Minibinder variants against a DUF458 domain-containing protein

The binder covers a broad stretch of β-strands, with adjoining loop and helix residues, on a DUF458 domain-containing protein from the Patescibacteria group. This 67-residue minibinder meets the surface through an extended N-terminal segment and two helices.

Target sequence: MFHSPTHGALELPQVRERILLFLAEEPERKYQLVVGTDSQPHNGSGVDFVTTIVIHRIGYGGIYFWQRVVNKKKYVLRQRMYEEETMSLAMAEIVLALLHKDGVTKYDVEIHVDIGQFGKTREMITEIVGMIRGSGYAVKIKPESYAASKIADRYT

Starting binder sequence: ENYFFEAPEFKEDPENPEESFKAFKKEFKAWAKDYTDDKNSNEYKEFKLVLAFGRSAMLGDDEEEDQ

The predicted pose of the binder on its target:
């Protein structure tokens, strides 16, 4: 069944439930959970940040969730891109907390975080990668051209 | 509030991933039109970002276009 943004508005517990149901449909498949943030000018003024979570059933498609945040601050491009990275890393931590607690680790899921190449997020990246691996998930940081891709080239 | 939205599920044909994504893209855009026919609206632009991210995440880096 298709959900409209108006009728499909979900809170975190419902997002978790949808992810669990999706994994349970084909529990033997390999999955990637990908988080990333993009932004665009908001009509009027400000910036729309759109954080998307994709659960990819490798070879068989997937499901999507996203969250929009409107910010009326004025951003220089560099600051906007930094904010995108920060929001992606923050959402990755939230997703990890959703998935860690209740037996989701029994599924073959690799977690990818799609971030830019700003050095200011390096400590956050290291911390998040460590937390994901410590929870039993393989992790990859995108784009793949980032030299640390070998750090993230693991899965459960 | 901090609410999430959910898009229609992409059901990929592993033998024809690009063709199945073309079909999904058409379905996604039809679903999105229930909210706006205005291609300049914030909502329409938001849906395009989500779709582009999903294509990149699931099908990789085909830079020639999003079809």
């Amino acid at each position: 069944m298709f959900h409209s943004p108006t009728h499909g508005a979900l809170e975190l517990p419902q997002v978790r439930e949808r992810i669990l149901l999706f994994l349970a449909e084909e529990p033997e498949r390999k999955y990637q959970l990908v988080v990333g943030t993009d932004s665009q000018p908001h009509n009027g003024s400000g910036v729309d940040f759109v954080t998307t979570i994709v659960i990819h059933r490798i070879g068989y498609g997937g499901i999507y969730f996203w969250q929009r945040v409107v910010n009326k601050k004025k951003y220089v491009l560099r600051q906007r891109m930094y904010e995108e990275e920060t929001m992606s890393l923050a959402m990755a931590e939230i997703v990890l907390a959703l998935l860690h607690k209740d037996g989701v680790t029994k599924y073959d899921v690799e977690i990818h975080v799609d971030i830019g190449q700003f050095g200011k997020t390096r400590e956050m990246i290291t911390e998040i990668v460590g937390m994901i691996r410590g929870s039993g998930y393989a992790v990859k940081i995108k784009p793949e051209s980032y030299a640390a891709s070998k750090i993230a080239d693991r899965y459960t | 509030e901090n609410y999430f939205f959910e898009a229609p599920e992409f059901k990929e044909d592993p033998e024809n991933p690009e063709e199945s994504f073309k079909a999904f893209k058409k379905e996604f855009k039809a679903w999105a039109k229930d909210y706006t026919d205005d291609k300049n609206s914030n909502e329409y632009k938001e849906f395009k970002l989500v779709l582009a991210f999903g294509r990149s995440a699931m099908l990789g880096d085909d830079e020639e276009e999003d079809q």

Every statement about binding rests on a prediction for the interface, and structures and outcomes alike are computed rather than measured. Each trial is compared with the parent sequence, the best design so far, which changes only where stated. All mutations are in the binder.

Trial 1. F53L shortens a second-helix residue that lies against target Val34, Val35, Gly36, Thr52, Val54 and Asp114. The variant is predicted to show weaker binding than the parent sequence. Leucine reaches only Gly36 and Thr52, probably because it cannot fill the space above the target glycine as a flat ring does.

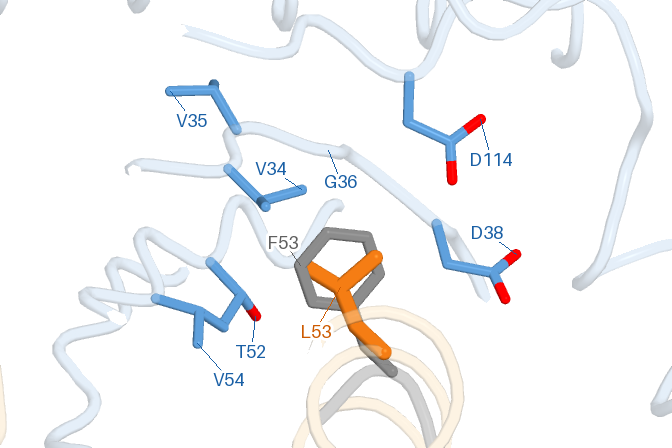
F53L beside target Val34, Gly36, Thr52 and Val54, with the old side chain gray, the new one orange and target residues blue. Each close-up shows one of several predicted models, with close polar atoms joined by dashes; some don't hold up in repeat predictions, and the text doesn't count them.

Trial 2. Binder Tyr35 touches target Ser4 and Pro5, while Phe53 covers the patch around target Gly36. Consider Y35I with F53D: predicted affinity is lowered relative to the parent sequence. The binder shifts, with Ile35 only grazing target Trp66 and Asp53 scarcely reaching target Thr52. A carboxylate probably suits this largely nonpolar patch poorly, although either mutation could contribute.

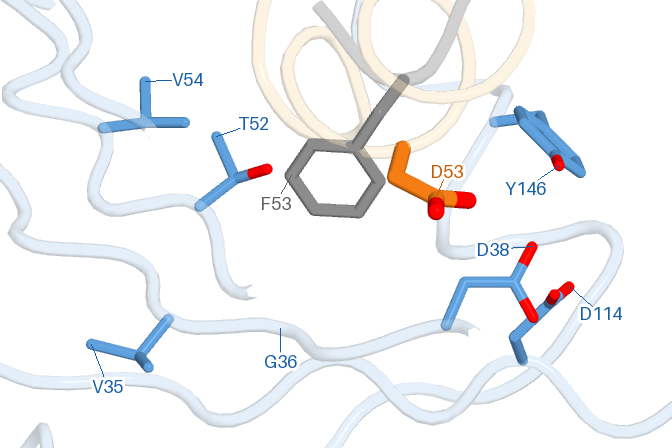
F53D with target Val35, Gly36, Thr52 and Asp114.

Trial 3. G54I adds a side chain where glycine only brushes target Val54 and Tyr64. The variant's computed affinity appears higher than that of the parent sequence, and G54I is carried forward. Ile54 and binder Phe28 both settle against Tyr64. Better nonpolar packing, and perhaps a steadier helix, may outweigh the backbone hydrogen bonds lost elsewhere.

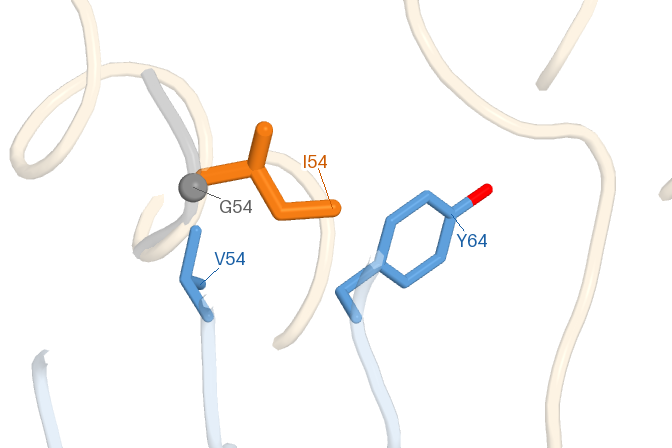
G54I with target Val54 and Tyr64.

Trial 4. E12D and N40D alter Glu12, which contacts target Gly59, Tyr60 and Gly61, and Asn40, whose backbone hydrogen-bonds to target Asn43. The variant is expected to bind on par with the parent sequence. Asp12 gains a hydrogen bond to target His56, possibly offset by packing lost elsewhere, and Asp40 keeps the backbone bond.

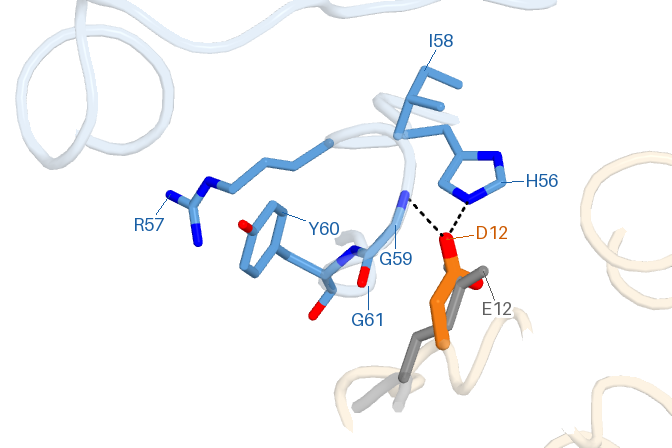
E12D with target His56, Gly59, Tyr60 and Gly61.

Trial 5. Binder Glu12 lies against target Gly59 and Tyr60, while Lys45 touches target Gln40 and hydrogen-bonds to Pro41 and Asn43. With E12Q and K45L, modelled affinity is neither raised nor lowered. Leu45 gives up those bonds, but Gln12 bonds to the backbone of Gly59 and Tyr60, which may compensate.

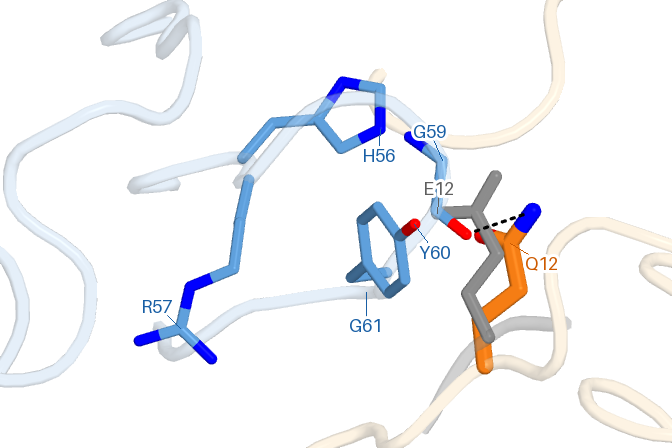
E12Q with target His56, Gly59 and Tyr60.

Trial 6. A52K and A57V enlarge two second-helix alanines: Ala52 has no steady target contact, and Ala57 touches target Val34 and Val54. Predicted affinity appears higher than that of the parent sequence, and both mutations are kept. Lys52 forms a salt bridge with target Asp38, while Val57 extends its packing to target His56. Either could account for the gain.

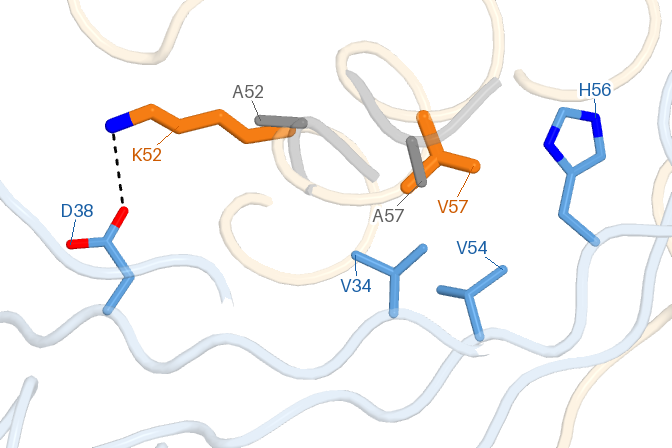
A57V and A52K with target Val34, Asp38, Val54 and His56.

Trial 7. E1D and E6W replace Glu1, which grazes target Gln67, and Glu6, which pairs with target Arg18 and rests on Phe65. The variant is predicted to bind about as well as the parent sequence. Asp1 makes a backbone hydrogen bond to Gln67. Trp6 lies against target His7, Leu10, Arg18 and Phe65, apparently trading a salt bridge for packing of similar worth.

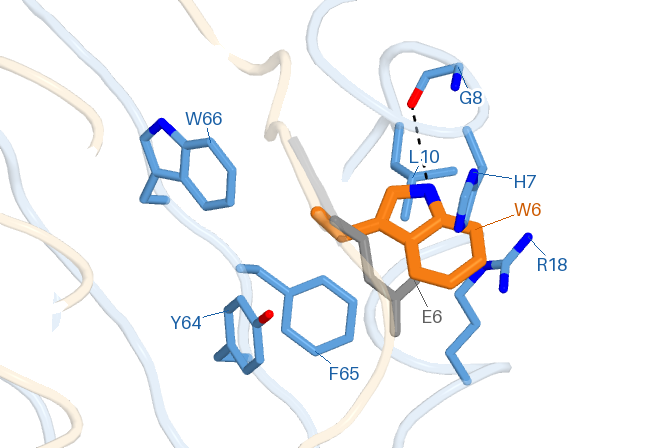
E6W with target His7, Leu10, Arg18 and Phe65.

Trial 8. Binder Asn40, in the loop between the helices, hydrogen-bonds through its backbone to target Asn43. Consider N40E: computed affinity is unchanged. Glu40 makes the same bond, which presumably depends little on the side chain.

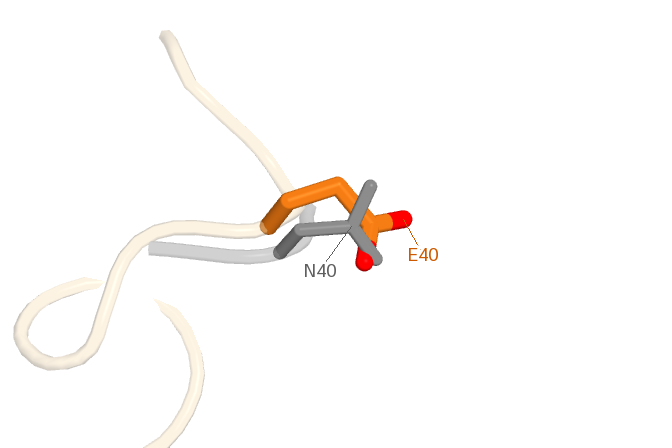
N40E, with no target residue near enough to be drawn.

Trial 9. D34N and K52T change Asp34, which brushes target His3, and Lys52, the partner of target Asp38. Predicted affinity seems the same as that of the parent sequence. Neither new residue holds a steady target contact. The salt bridge thus looks dispensable, pointing indirectly to Val57 as the useful change in trial 6.

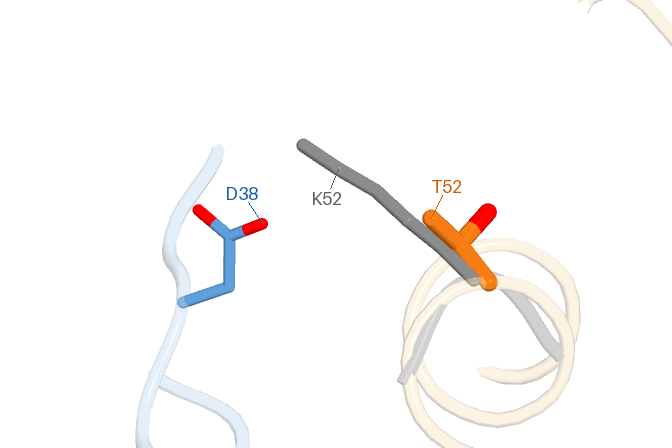
K52T with target Asp38.

Trial 10. E6A and E46A truncate glutamates that pair with target Arg18 and Arg68, respectively; Glu46 also hydrogen-bonds to target Trp66. Binding is expected to match that of the parent sequence. Ala6 still touches target Phe65, while Ala46 makes only glancing contacts. The lost salt bridges may be worth little because water competes for the charges.

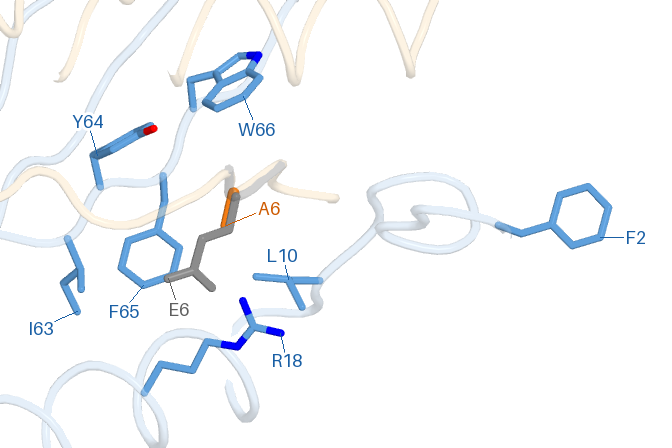
E6A with target Leu10, Arg18 and Phe65.

Trial 11. Phe28, in the binder's first helix, rests against target Tyr64 and Trp66. With F28D, predicted affinity is greatly lowered relative to the parent sequence. Asp28 hydrogen-bonds to Tyr64, but the aromatic packing disappears, as do backbone hydrogen bonds from binder Pro8 and Glu12. Placing a charge in this aromatic cluster is probably costly and may also disturb the binder's fold.

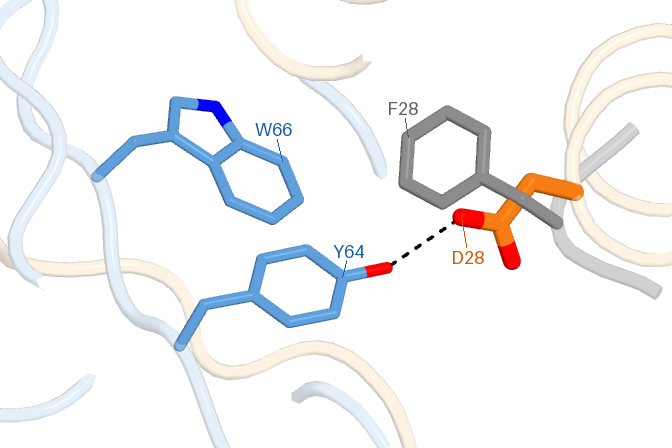
F28D with target Tyr64 and Trp66.

Trial 12. E46I replaces the glutamate that hydrogen-bonds to target Trp66 and pairs with Arg68. Modelled affinity appears equal to that of the parent sequence. Ile46 sits against target Asp48, Val50 and Arg68. Since alanine is also tolerated, this position probably contributes little through any particular side chain.

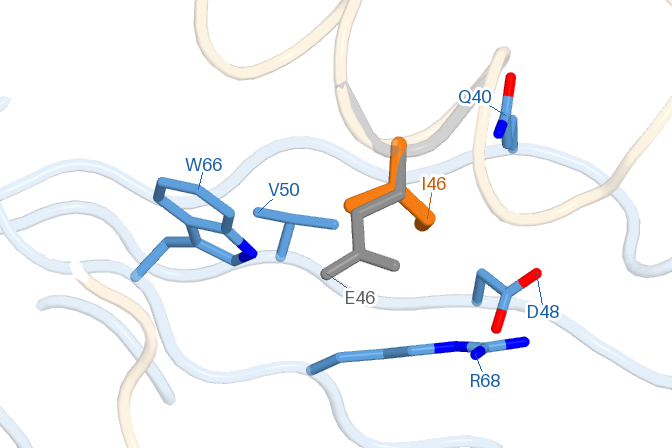
E46I with target Asp48, Val50, Trp66 and Arg68.

Trial 13. A7G and D34Q alter Ala7, which contacts target Tyr64 and Trp66, and Asp34, which just reaches target His3. The variant is predicted to show stronger binding than the parent sequence, and both mutations are carried forward. Gly7 only skims the two rings, and Gln34 has no steady target contact. The contacts do not explain the gain, and neither mutation can be credited alone.

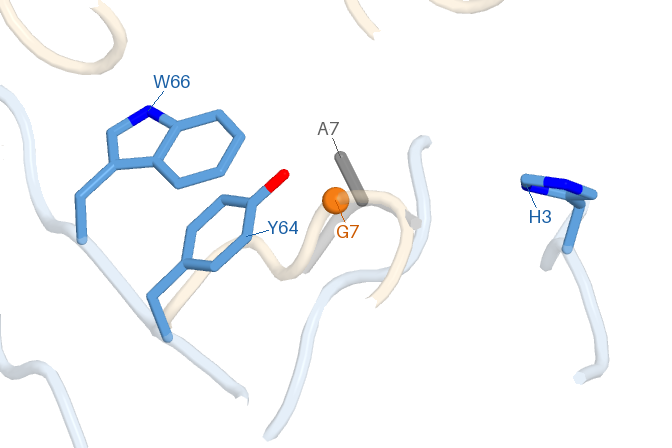
A7G with target His3, Tyr64 and Trp66.

Trial 14. Binder Asn2 lightly touches target Leu10, Glu11, Leu12 and Gln67, while Tyr3 lies on target Ala9 and Glu11. Consider N2E with Y3E: predicted affinity is neither raised nor lowered. Glu2 packs against Gln67, and Glu3 keeps Ala9 but approaches the like charge of Glu11. A flexible terminus may accommodate the repulsion.

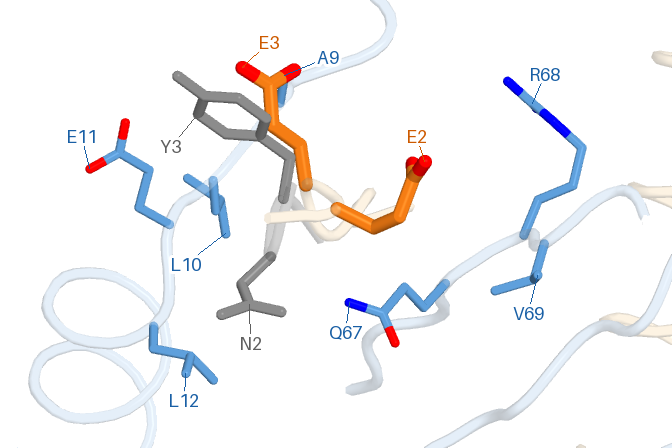
Y3E and N2E with target Ala9, Glu11 and Gln67.

Trial 15. L49I exchanges a second-helix leucine, in contact with target Asp38, Ser39, Gln40 and Val50, for its isomer. Computed affinity seems the same as that of the parent sequence. Ile49 touches the same residues, suggesting that the position of the branch matters little here.

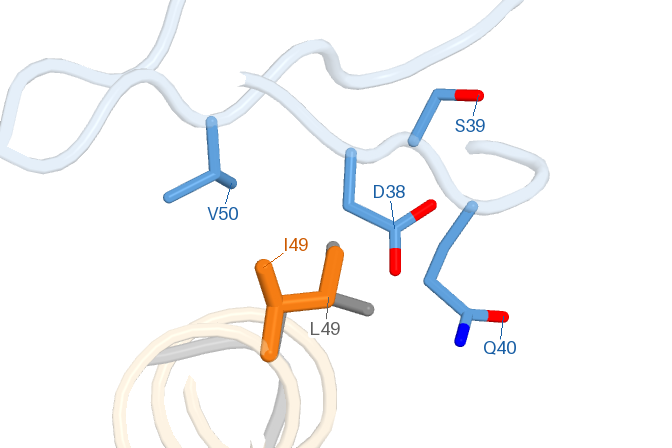
L49I with target Asp38, Ser39, Gln40 and Val50.

Trial 16. F4L and D61W replace Phe4, nestled among target Leu12, Val15, Ile53, Phe65, Gln67 and Met91, and Asp61, which pairs with target Lys142. The variant is expected to bind on par with the parent sequence. Leu4 keeps a backbone hydrogen bond to target Leu10 but loses Leu12, Ile53 and Met91. Trp61 exchanges the salt bridge for packing against target Val34 and Asp114, so opposing effects may cancel.

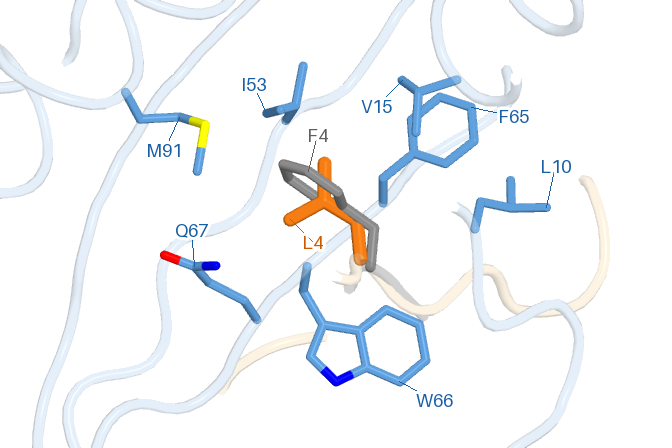
F4L with target Val15, Ile53, Phe65 and Met91.

Trial 17. Binder Phe4 fills the pocket by target Val15 and Met91, and Phe53 covers target Gly36 and its neighbours. With F4H and F53Y, predicted affinity is lowered relative to the parent sequence. His4 loses target Ile53 and Phe65, while Tyr53 loses target Val35 but hydrogen-bonds to the Gly36 backbone. Added polarity at nonpolar sites is a plausible cause, though the two effects cannot be separated.

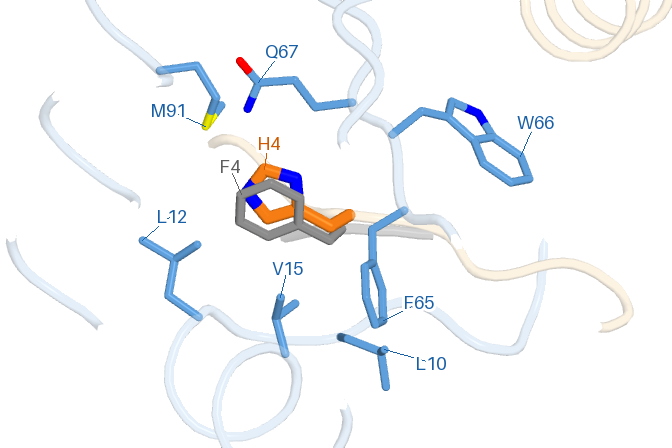
F4H with target Leu12, Val15, Phe65 and Met91.

The best design is that of trial 13. It carries A7G, D34Q, A52K, G54I and A57V, has a confidently modelled interface, and is predicted to bind far more strongly than the starting design.

Final binder sequence: ENYFFEGPEFKEDPENPEESFKAFKKEFKAWAKQYTDDKNSNEYKEFKLVLKFIRSVMLGDDEEEDQ

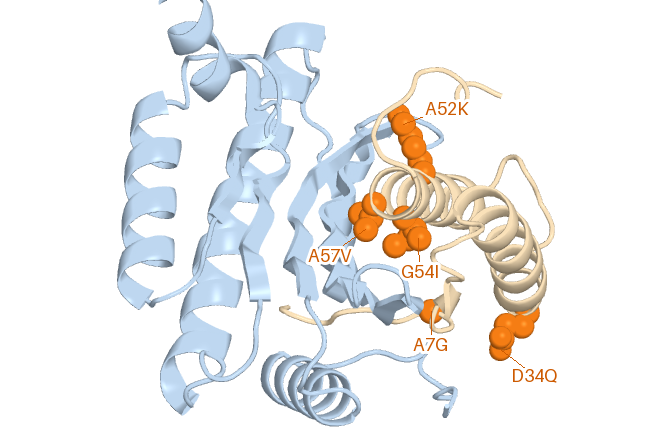
The final complex, with the target pale blue, the binder pale orange and side chains that differ from the start as orange spheres.

The predictions favor a binder that covers the target's strands with nonpolar side chains. Binder position 53 does best with phenylalanine over target Gly36, and binder Phe28 and Ile54 suit target Tyr64. Valine at position 57 probably helps beside target Val34, Val54 and His56, while binder Gly7 and Gln34 are favored as a pair for unclear reasons. The extended segment appears to be held by backbone hydrogen bonds and a hydrophobic residue at position 4, although that position is never varied alone.

Salt bridges from binder positions 6, 46 and 52 seem optional, and positions 12, 40 and 49 accept the substitutions tried. The predictions disfavor aspartate in place of Phe28, a smaller side chain at 53 and, less certainly, added charge or polarity at 53 or a polar ring at 4. A new hydrogen bond at these nonpolar sites does not appear to repay lost packing.